The target was the YjbR protein from Alphaproteobacteria. Its binding site combined strands, loops and a short helical stretch into a largely aromatic patch bordered by positive charges.

Target sequence: MATDKDLRRLALDLEGTTEAPHFDRTAFKVARIYVTLAPDRKTANFMFTPEEQEFKCMLAPEAFAPVPNAWGKRGATTAILAKLKVAELKSALETAYQHALPKKPKRRQKS

Starting design, a helical minibinder of 82 residues: QPRRLSRSEREVARRFMQYLFDMLGDDEDEVAEIVRDPEIAREFARAAFEDNPDEVAEFMAVLANNPDGVLEIAREVLRERQ

In silico complex, binder last:
């Protein structure tokens, strides 16, 4: 079953991810935060879409629940790490990470 | 007469704005929408300050007394992040 150390390792394996303090939590971000660890390091908040939140909570209600605040209405979802297999944690991280990437760039080739 | 924000008022507003930009990305329009609705702003402040009543009340008092100053802080923070 997953631990906070698994979360940190897997998040930092995702390209561009940095780790920083976020109030009393630990945050992992690219263009924005996509996951935070609680101070006790037993739960994590994932920045899912509302649709992704619905699927996770429906399929694994023992492990996932909407965050009970304004962010929950936007898809933010709490996971109990000890209720996740490492593969499920990796999938959750990849899901949240995709939405936190920079908007499709309008980069132009320099001559 | 518009009142300038004190050093401590600026500090709490900056902490809130860093939080919102970290959570939303550098989306000035979304941050402004949140700040301009006091009930929405309170909900996000409760999240930002982990439901600490003293910190939430401090920010909400700053917002109530000088909403334009708070929005100015958001623009300052955004510029620093770019």
């Amino acid at each position: 079953m997953a631990t906070d150390k698994d979360l940190r390792r897997l998040a930092l394996d995702l390209e561009g991810t940095t780790e920083a303090p976020h109030f009393d939590r630990t945050a992992f971000k690219v263009a924005r935060i996509y996951v935070t660890l609680a101070p006790d390091r037993k739960t994590a908040n994932f920045m899912f879409t509302p649709e992704e939140q619905e699927f996770k909570c429906m399929l694994a209600p023992e492990a996932f629940a909407p965050v009970p605040n304004a962010w929950g209405k936007r898809g933010a979802t709490t996971a109990i790490l000890a209720k996740l297999k490492v593969a499920e944690l990796k999938s959750a991280l990849e899901t949240a990470y995709q939405h936190a990437l920079p908007k499709k760039p309008k980069r132009r080739q320099k001559s | 007469q518009p009142r300038r924000l004190s050093r401590s008022e600026r500090e709490v507003a900056r902490r809130f704005m860093q939080y919102l930009f970290d959570m939303l990305g550098d989306d000035e329009d979304e941050v402004a929408e949140i700040v301009r609705d006091p009930e929405i702003a309170r909900e996000f402040a409760r999240a930002a300050f982990e439901d600490n009543p003293d910190e939430v009340a401090e920010f909400m008092a700053v917002l109530a007394n000088n909403p334009d100053g708070v929005l100015e802080i958001a623009r300052e923070v955004l510029r620093e992040r770019q």

In the starting complex, binder Y19, L20, M23 and L24 on helix 1 and F44 on helix 3 gathered around target W71. Binder D22 and E30 formed salt bridges with target K29 and R74, respectively. Each step made changes to the parent sequence, meaning the best binder so far. All structures, and all gains and losses in binding, were computational estimates rather than measurements.

The Y19->E, A47->Q variant, set against the starting design, was predicted to be a far weaker binder. Binder Y19 had rested against target H22, F23 and W71 and hydrogen-bonded to that tryptophan, while binder A47 on helix 3 only grazed target N69 and W71. The variant could not be placed reliably. A charged glutamate probably suited this aromatic patch poorly, although the changes were not separated.

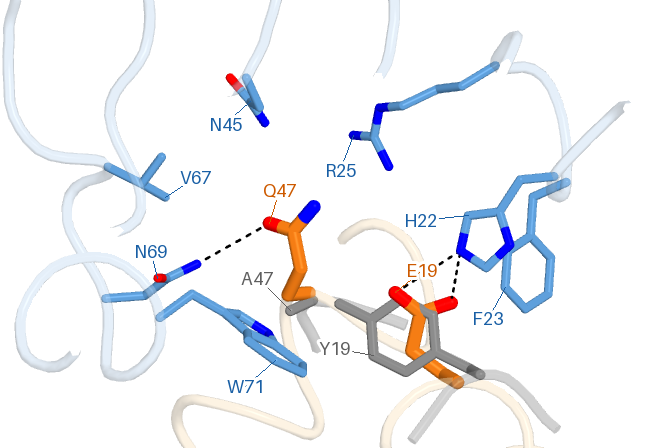
Y19->E and A47->Q, with old side chains in gray, new ones in orange and target residues, including H22, F23, N69 and W71, in blue. In every panel, a dashed line is a polar contact in that particular model; the description keeps to bonds found in a majority of the models.

The Y19->A form of the binder was modelled as gripping the target much less tightly. Alanine still touched target F23 but lost H22, W71 and the hydrogen bond. New contacts, from binder M23 to target R32 and binder E30 to target R74, apparently could not replace the tyrosine.

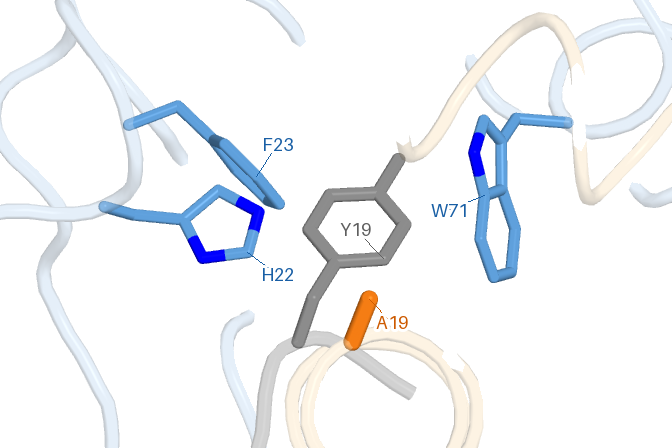
Y19->A beside target H22, F23 and W71.

Benchmarked against the parent sequence, the Y19->F, E43->Q variant ranked far lower for predicted binding. No dependable binding arrangement emerged. Phenylalanine kept the ring at binder position 19 but lacked its hydrogen-bonding hydroxyl, while glutamine neutralized a helix 3 residue that had only brushed target A70 and K73.

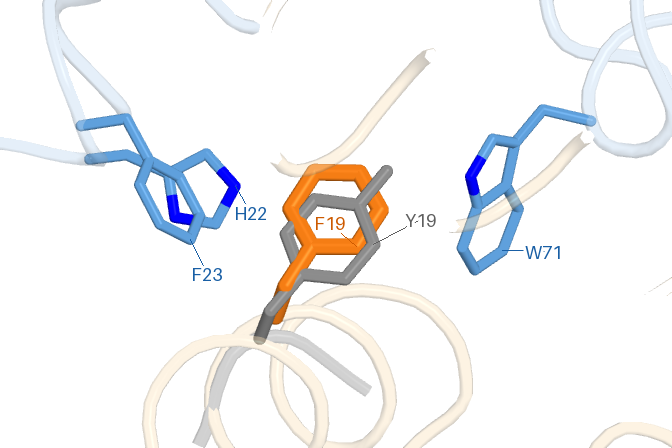
Y19->F with target H22, F23 and W71.

The computed effect of Y19->H, D22->S, E30->D and F44->P on binding was strongly unfavorable, and the binder's position became uncertain. The step altered the tyrosine, both salt-bridging acids and the ring that had lain against target A70, W71 and R74. Proline may also have distorted helix 3.

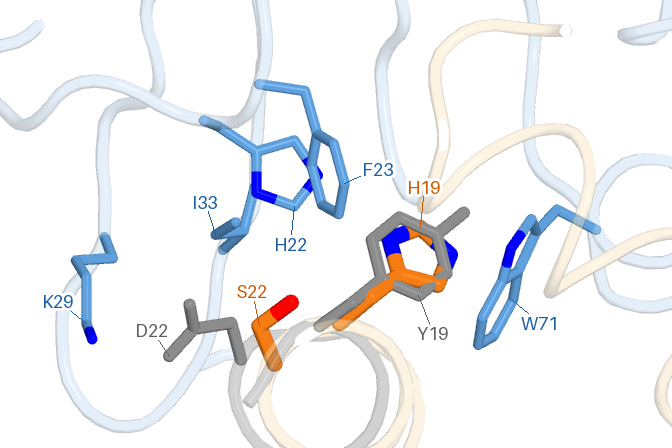
Y19->H and D22->S, overlaid on the parent's pose, near target H22, F23, K29, I33 and W71.

Following Y19->I, M23->V, I34->V and F44->V, the complex showed impaired binding in the prediction. Binder I19 reached only target F23. Binder V23 lost methionine's contacts with target H22 and M47, and binder V44 kept only target W71. The binder shifted, bringing its I40 against target A70, while its V34 on helix 2 skimmed target R74. The smaller, branched side chains probably filled the site less well.

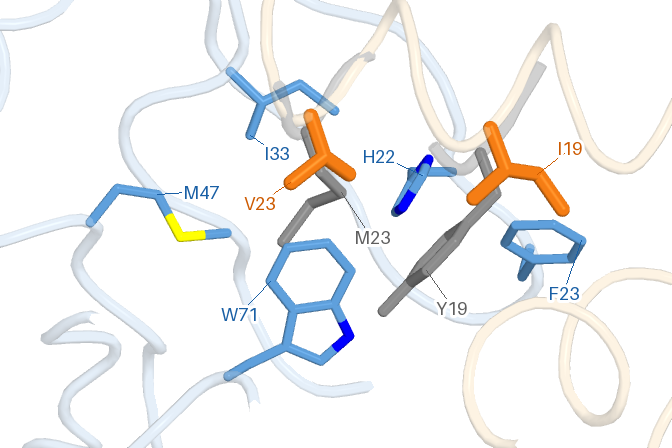
M23->V and Y19->I among target H22, F23, I33, M47 and W71.

Between F21->Y and the parent sequence, the predicted binding advantage went to the variant. This helix 1 position made no lasting contact with the target before or after gaining a hydroxyl, so the contacts did not explain the result. The variant became the parent sequence.

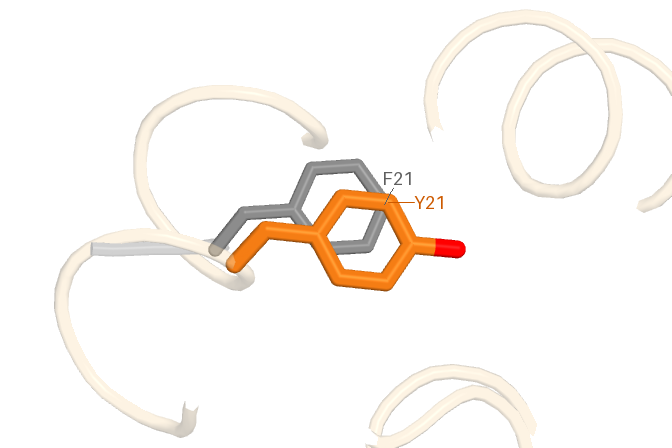
F21->Y, with no target residue near enough to be drawn.

The D22->L, G25->Y variant was expected to be a much weaker binder than its parent. Leucine kept the main-chain hydrogen bond to target I33 and leaned on that residue, but lost the salt bridge to target K29. The new loop tyrosine lay against target R32, which glycine had scarcely reached. The added packing may have been poor compensation for the charge pair, or the loop may have needed glycine's flexibility.

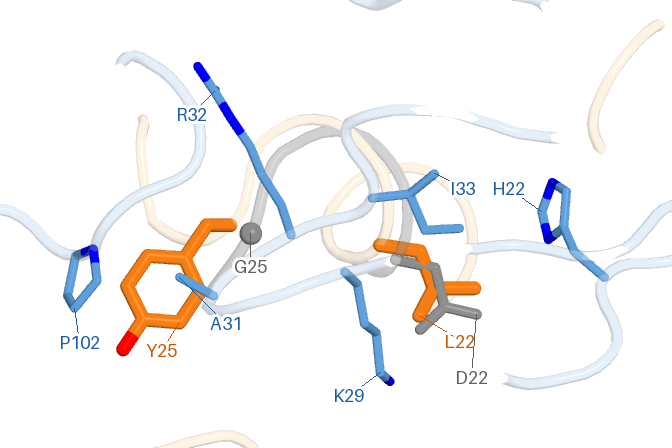
D22->L and G25->Y near target K29, A31, R32 and I33.

With Y19->F alone, the binder was predicted to hold the target far less tightly, and it had no well-defined placement. Only the hydroxyl had been removed. This suggested that a ring against target H22, F23 and W71 was insufficient without the hydrogen bond to the tryptophan.

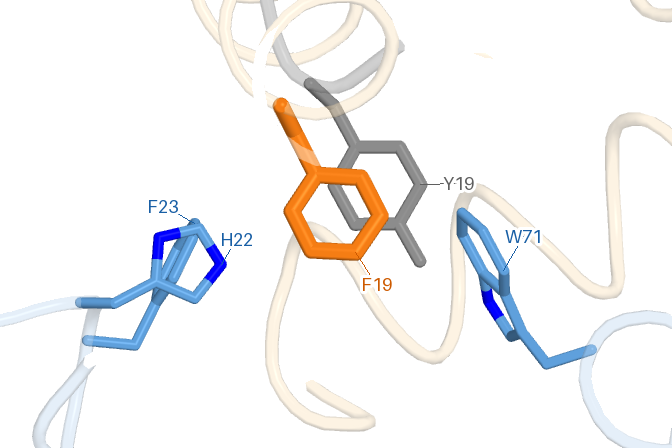
Y19->F next to target H22, F23 and W71.

Compared with the parent sequence, the D29->M, F44->R, E50->Q, R81->E variant ranked far lower for computed binding and gave no trustworthy complex. In the parent, binder D29 had no steady partner, binder E50 touched target F23, and binder R81 sat near the like-charged target K29. Arginine at position 44 would have put a positive charge beside target R74, one plausible cause of the loss.

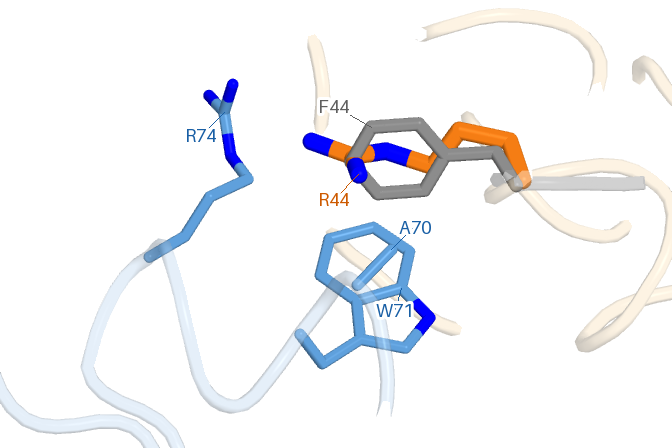
F44->R, overlaid on the parent's pose, with target A70, W71 and R74.

Together, Y19->R, D27->E, F44->P and E50->L had a very unfavorable effect on predicted binding, leaving the docking unresolved. Both binder rings that had met target W71 were gone. That probably mattered more than the loop changes, where binder D27 had paired with target K103 and binder E50 had met target F23.

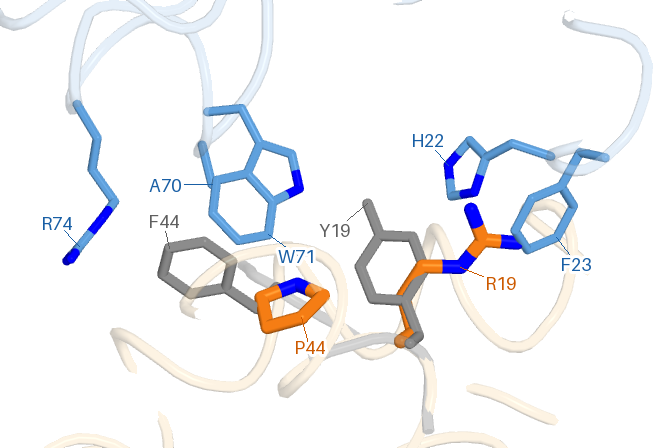
F44->P and Y19->R, superposed on the parent's pose, near target H22, F23, A70, W71 and R74.

After Y19->K, D26->V, E43->A and F44->I, the modelled complex showed severely impaired binding and no reliable geometry. The same two rings were replaced, and alanine removed the acid that paired with target K73 in this parent. Binder D26, in a loop, had made no regular contact. Flexible, charged lysine was probably a poor substitute for tyrosine.

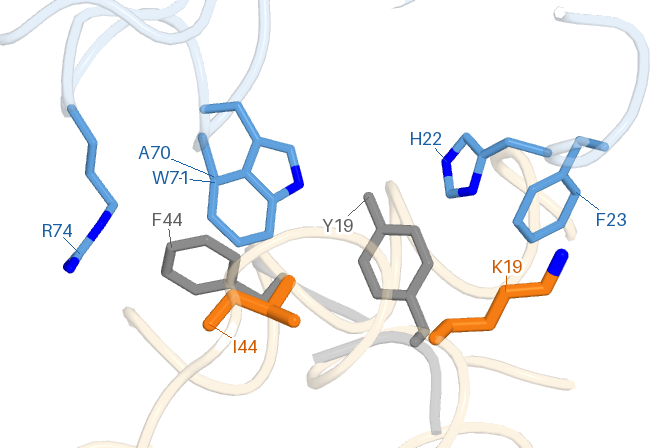
Y19->K and F44->I, laid onto the parent's pose, with target H22, F23, A70, W71 and R74.

For L24->S against the parent sequence, the computed binding advantage lay heavily with the parent. Leucine had nestled against target W71, whereas serine merely grazed target R32. The small polar side chain probably left a gap in the hydrophobic cover around the tryptophan.

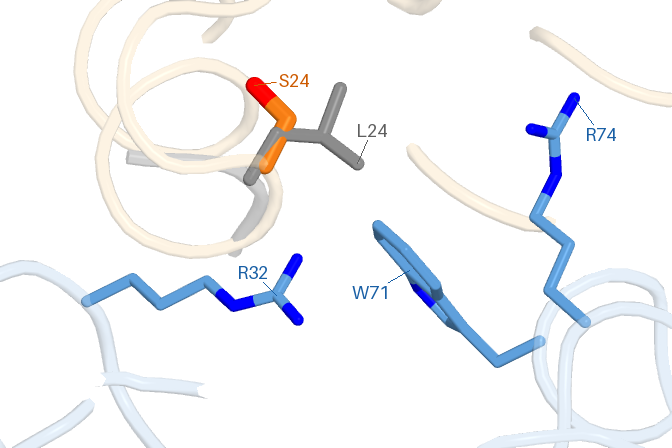
L24->S beside target R32, W71 and R74.

Set against its parent, the D22->V, D29->E, E30->D, E43->A variant was a far weaker binder by prediction and could not be positioned with confidence. It removed the acids paired with target K29 and K73 and shortened the one paired with target R74; binder D29 had lacked a partner. Disturbing these salt bridges together may have caused the loss.

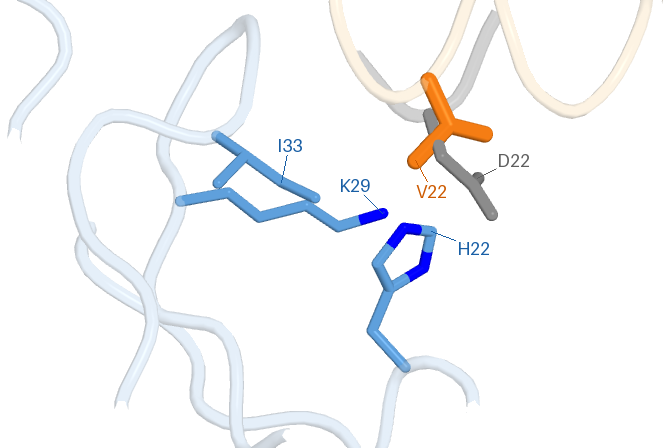
D22->V near target H22, K29 and I33.

The binder carrying E43->D, A47->E, A61->S and R75->D was computed to grip the target more tightly. Where alanine had hardly reached, binder E47 hydrogen-bonded to target N69 and rested against it and target W71. The shorter D43 lost its salt bridge to target K73, while binder positions 61 and 75, on helices 4 and 5, stayed out of steady contact. Binder E30 gained a salt bridge to target R32, and binder L20 slipped off target W71. The longer polar side chain at 47 was a plausible, though not isolated, source of the gain. All four changes were carried forward.

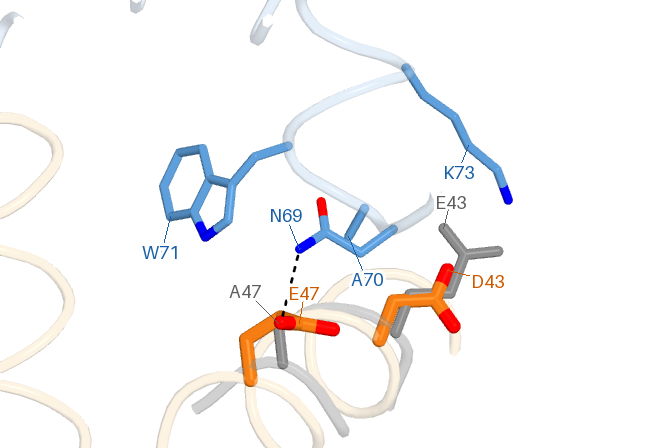
A47->E and E43->D with target N69, A70, W71 and K73.

Benchmarked against this new parent, the Y19->L, E30->I, D43->E, E47->S variant ranked much lower for expected binding, with no credible placement. Leucine could not supply tyrosine's hydrogen bond, isoleucine could not form salt bridges with target R32 and R74, and serine was perhaps too short to reach target N69.

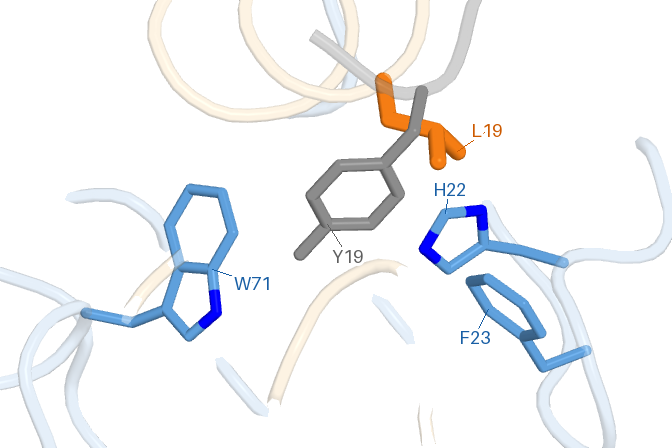
Y19->L beside target H22, F23 and W71.

The predicted effect of E30->A, F44->L, E50->Q and D51->G on binding was favorable. Binder L44 kept contact with target A70 and W71 but not R74, and binder A30 gave up both salt bridges. In the binder's loop, Q50 still met target F23 and position 51 remained unengaged. Binder D43 now lay against target N69 and hydrogen-bonded to the backbone of target A70, while binder E47 lost its packing but kept its hydrogen bond. Helix 3 may have settled into a better fit, though no single change could be credited. This variant became the parent sequence.

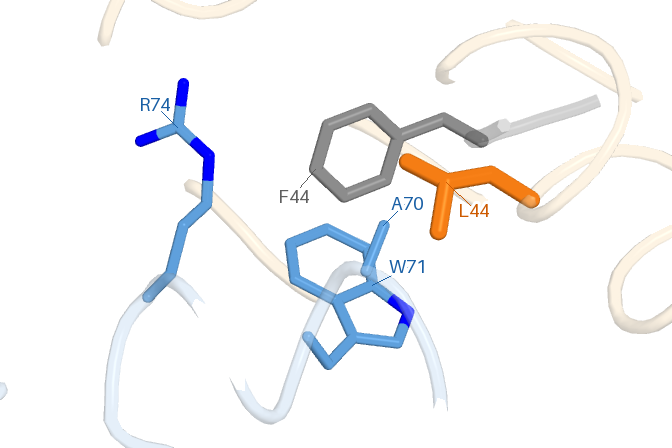
F44->L near target A70, W71 and R74.

Following L44->I and E47->Q, the complex showed improved binding in the model. Isoleucine preserved leucine's contacts with target A70 and W71. Glutamine kept the hydrogen bond to target N69 and added packing against it, perhaps because a neutral amide, able to both donate and accept, paired well with asparagine. Both changes were kept, with their separate contributions unknown.

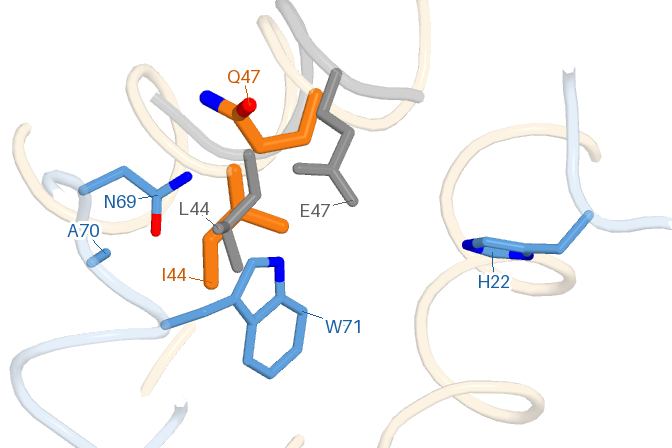
E47->Q and L44->I among target H22, N69, A70 and W71.

Between the D26->E, D43->F variant and the parent sequence, predicted binding strongly favored the parent. The variant had no dependable orientation on the target. Binder D26 had made no steady contact, so the likelier cause was position 43, where a bulky phenylalanine beside target N69 could not reproduce aspartate's hydrogen bond to the backbone of target A70.

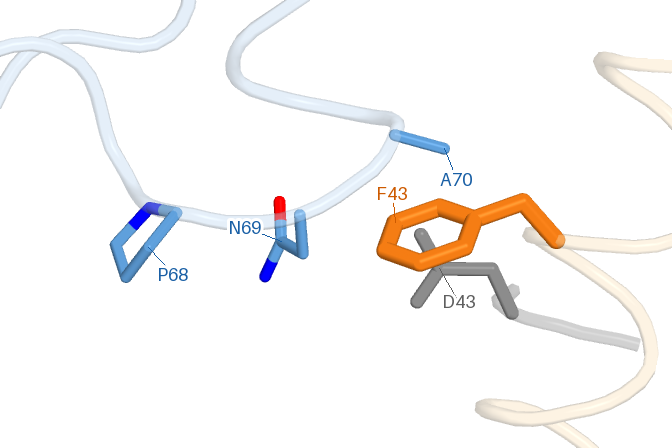
D43->F with target P68, N69 and A70.

The D22->H, L24->V, I44->M, Q47->R variant was predicted to be a far weaker binder than its parent, and its placement was uncertain. Every changed residue had been engaged: binder D22 with the backbone of target I33, binder L24 and I44 with target W71, and binder Q47 with target N69. The loss could not be assigned to any one of them.

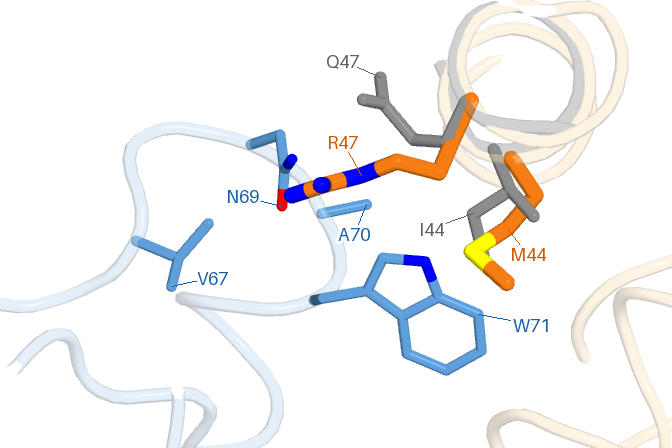
Q47->R and I44->M, overlaid on the parent's pose, near target V67, N69, A70 and W71.

The best design overall came from the L44->I, E47->Q step and ranked far above the start for predicted binding. It carried F21->Y, E30->A, E43->D, F44->I, A47->Q, E50->Q, D51->G, A61->S and R75->D. Its interface was modelled with confidence and included a salt bridge from binder E33 to target R74.

Final sequence: QPRRLSRSEREVARRFMQYLYDMLGDDEDAVAEIVRDPEIARDIARQAFQGNPDEVAEFMSVLANNPDGVLEIADEVLRERQ

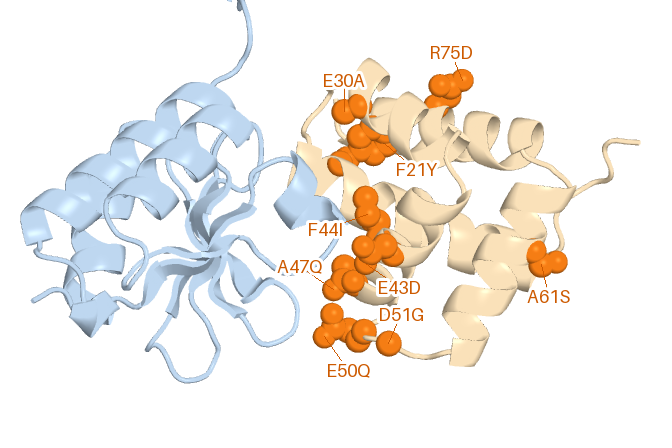
The whole final complex, with the target in pale blue, the binder in pale orange and side chains that differ from the start as orange spheres.

The predictions favored a binder that surrounded target W71 with hydrophobic side chains, here L20, M23, L24 and I44, and placed tyrosine at position 19 to meet target H22 and F23 and hydrogen-bond to the tryptophan. Binder position 44 did not need a ring, since leucine and isoleucine both appeared in improved designs. Beside this core, the favored designs offered polar partners: aspartate at 43 for the backbone of target A70, and glutamine at 47 for target N69. They also kept binder D22 along the backbone of target I33, binder Q50 against target F23 and, for no evident structural reason, tyrosine at 21. The salt bridges of binder E30 were dispensable, at least alongside other changes.

The predictions argued most clearly against replacing binder Y19, even with phenylalanine, and against a small polar residue at 24. On the weaker evidence of combined changes, they also disfavored replacing binder D22, putting a bulky ring at 43, and using proline, arginine or valine at 44.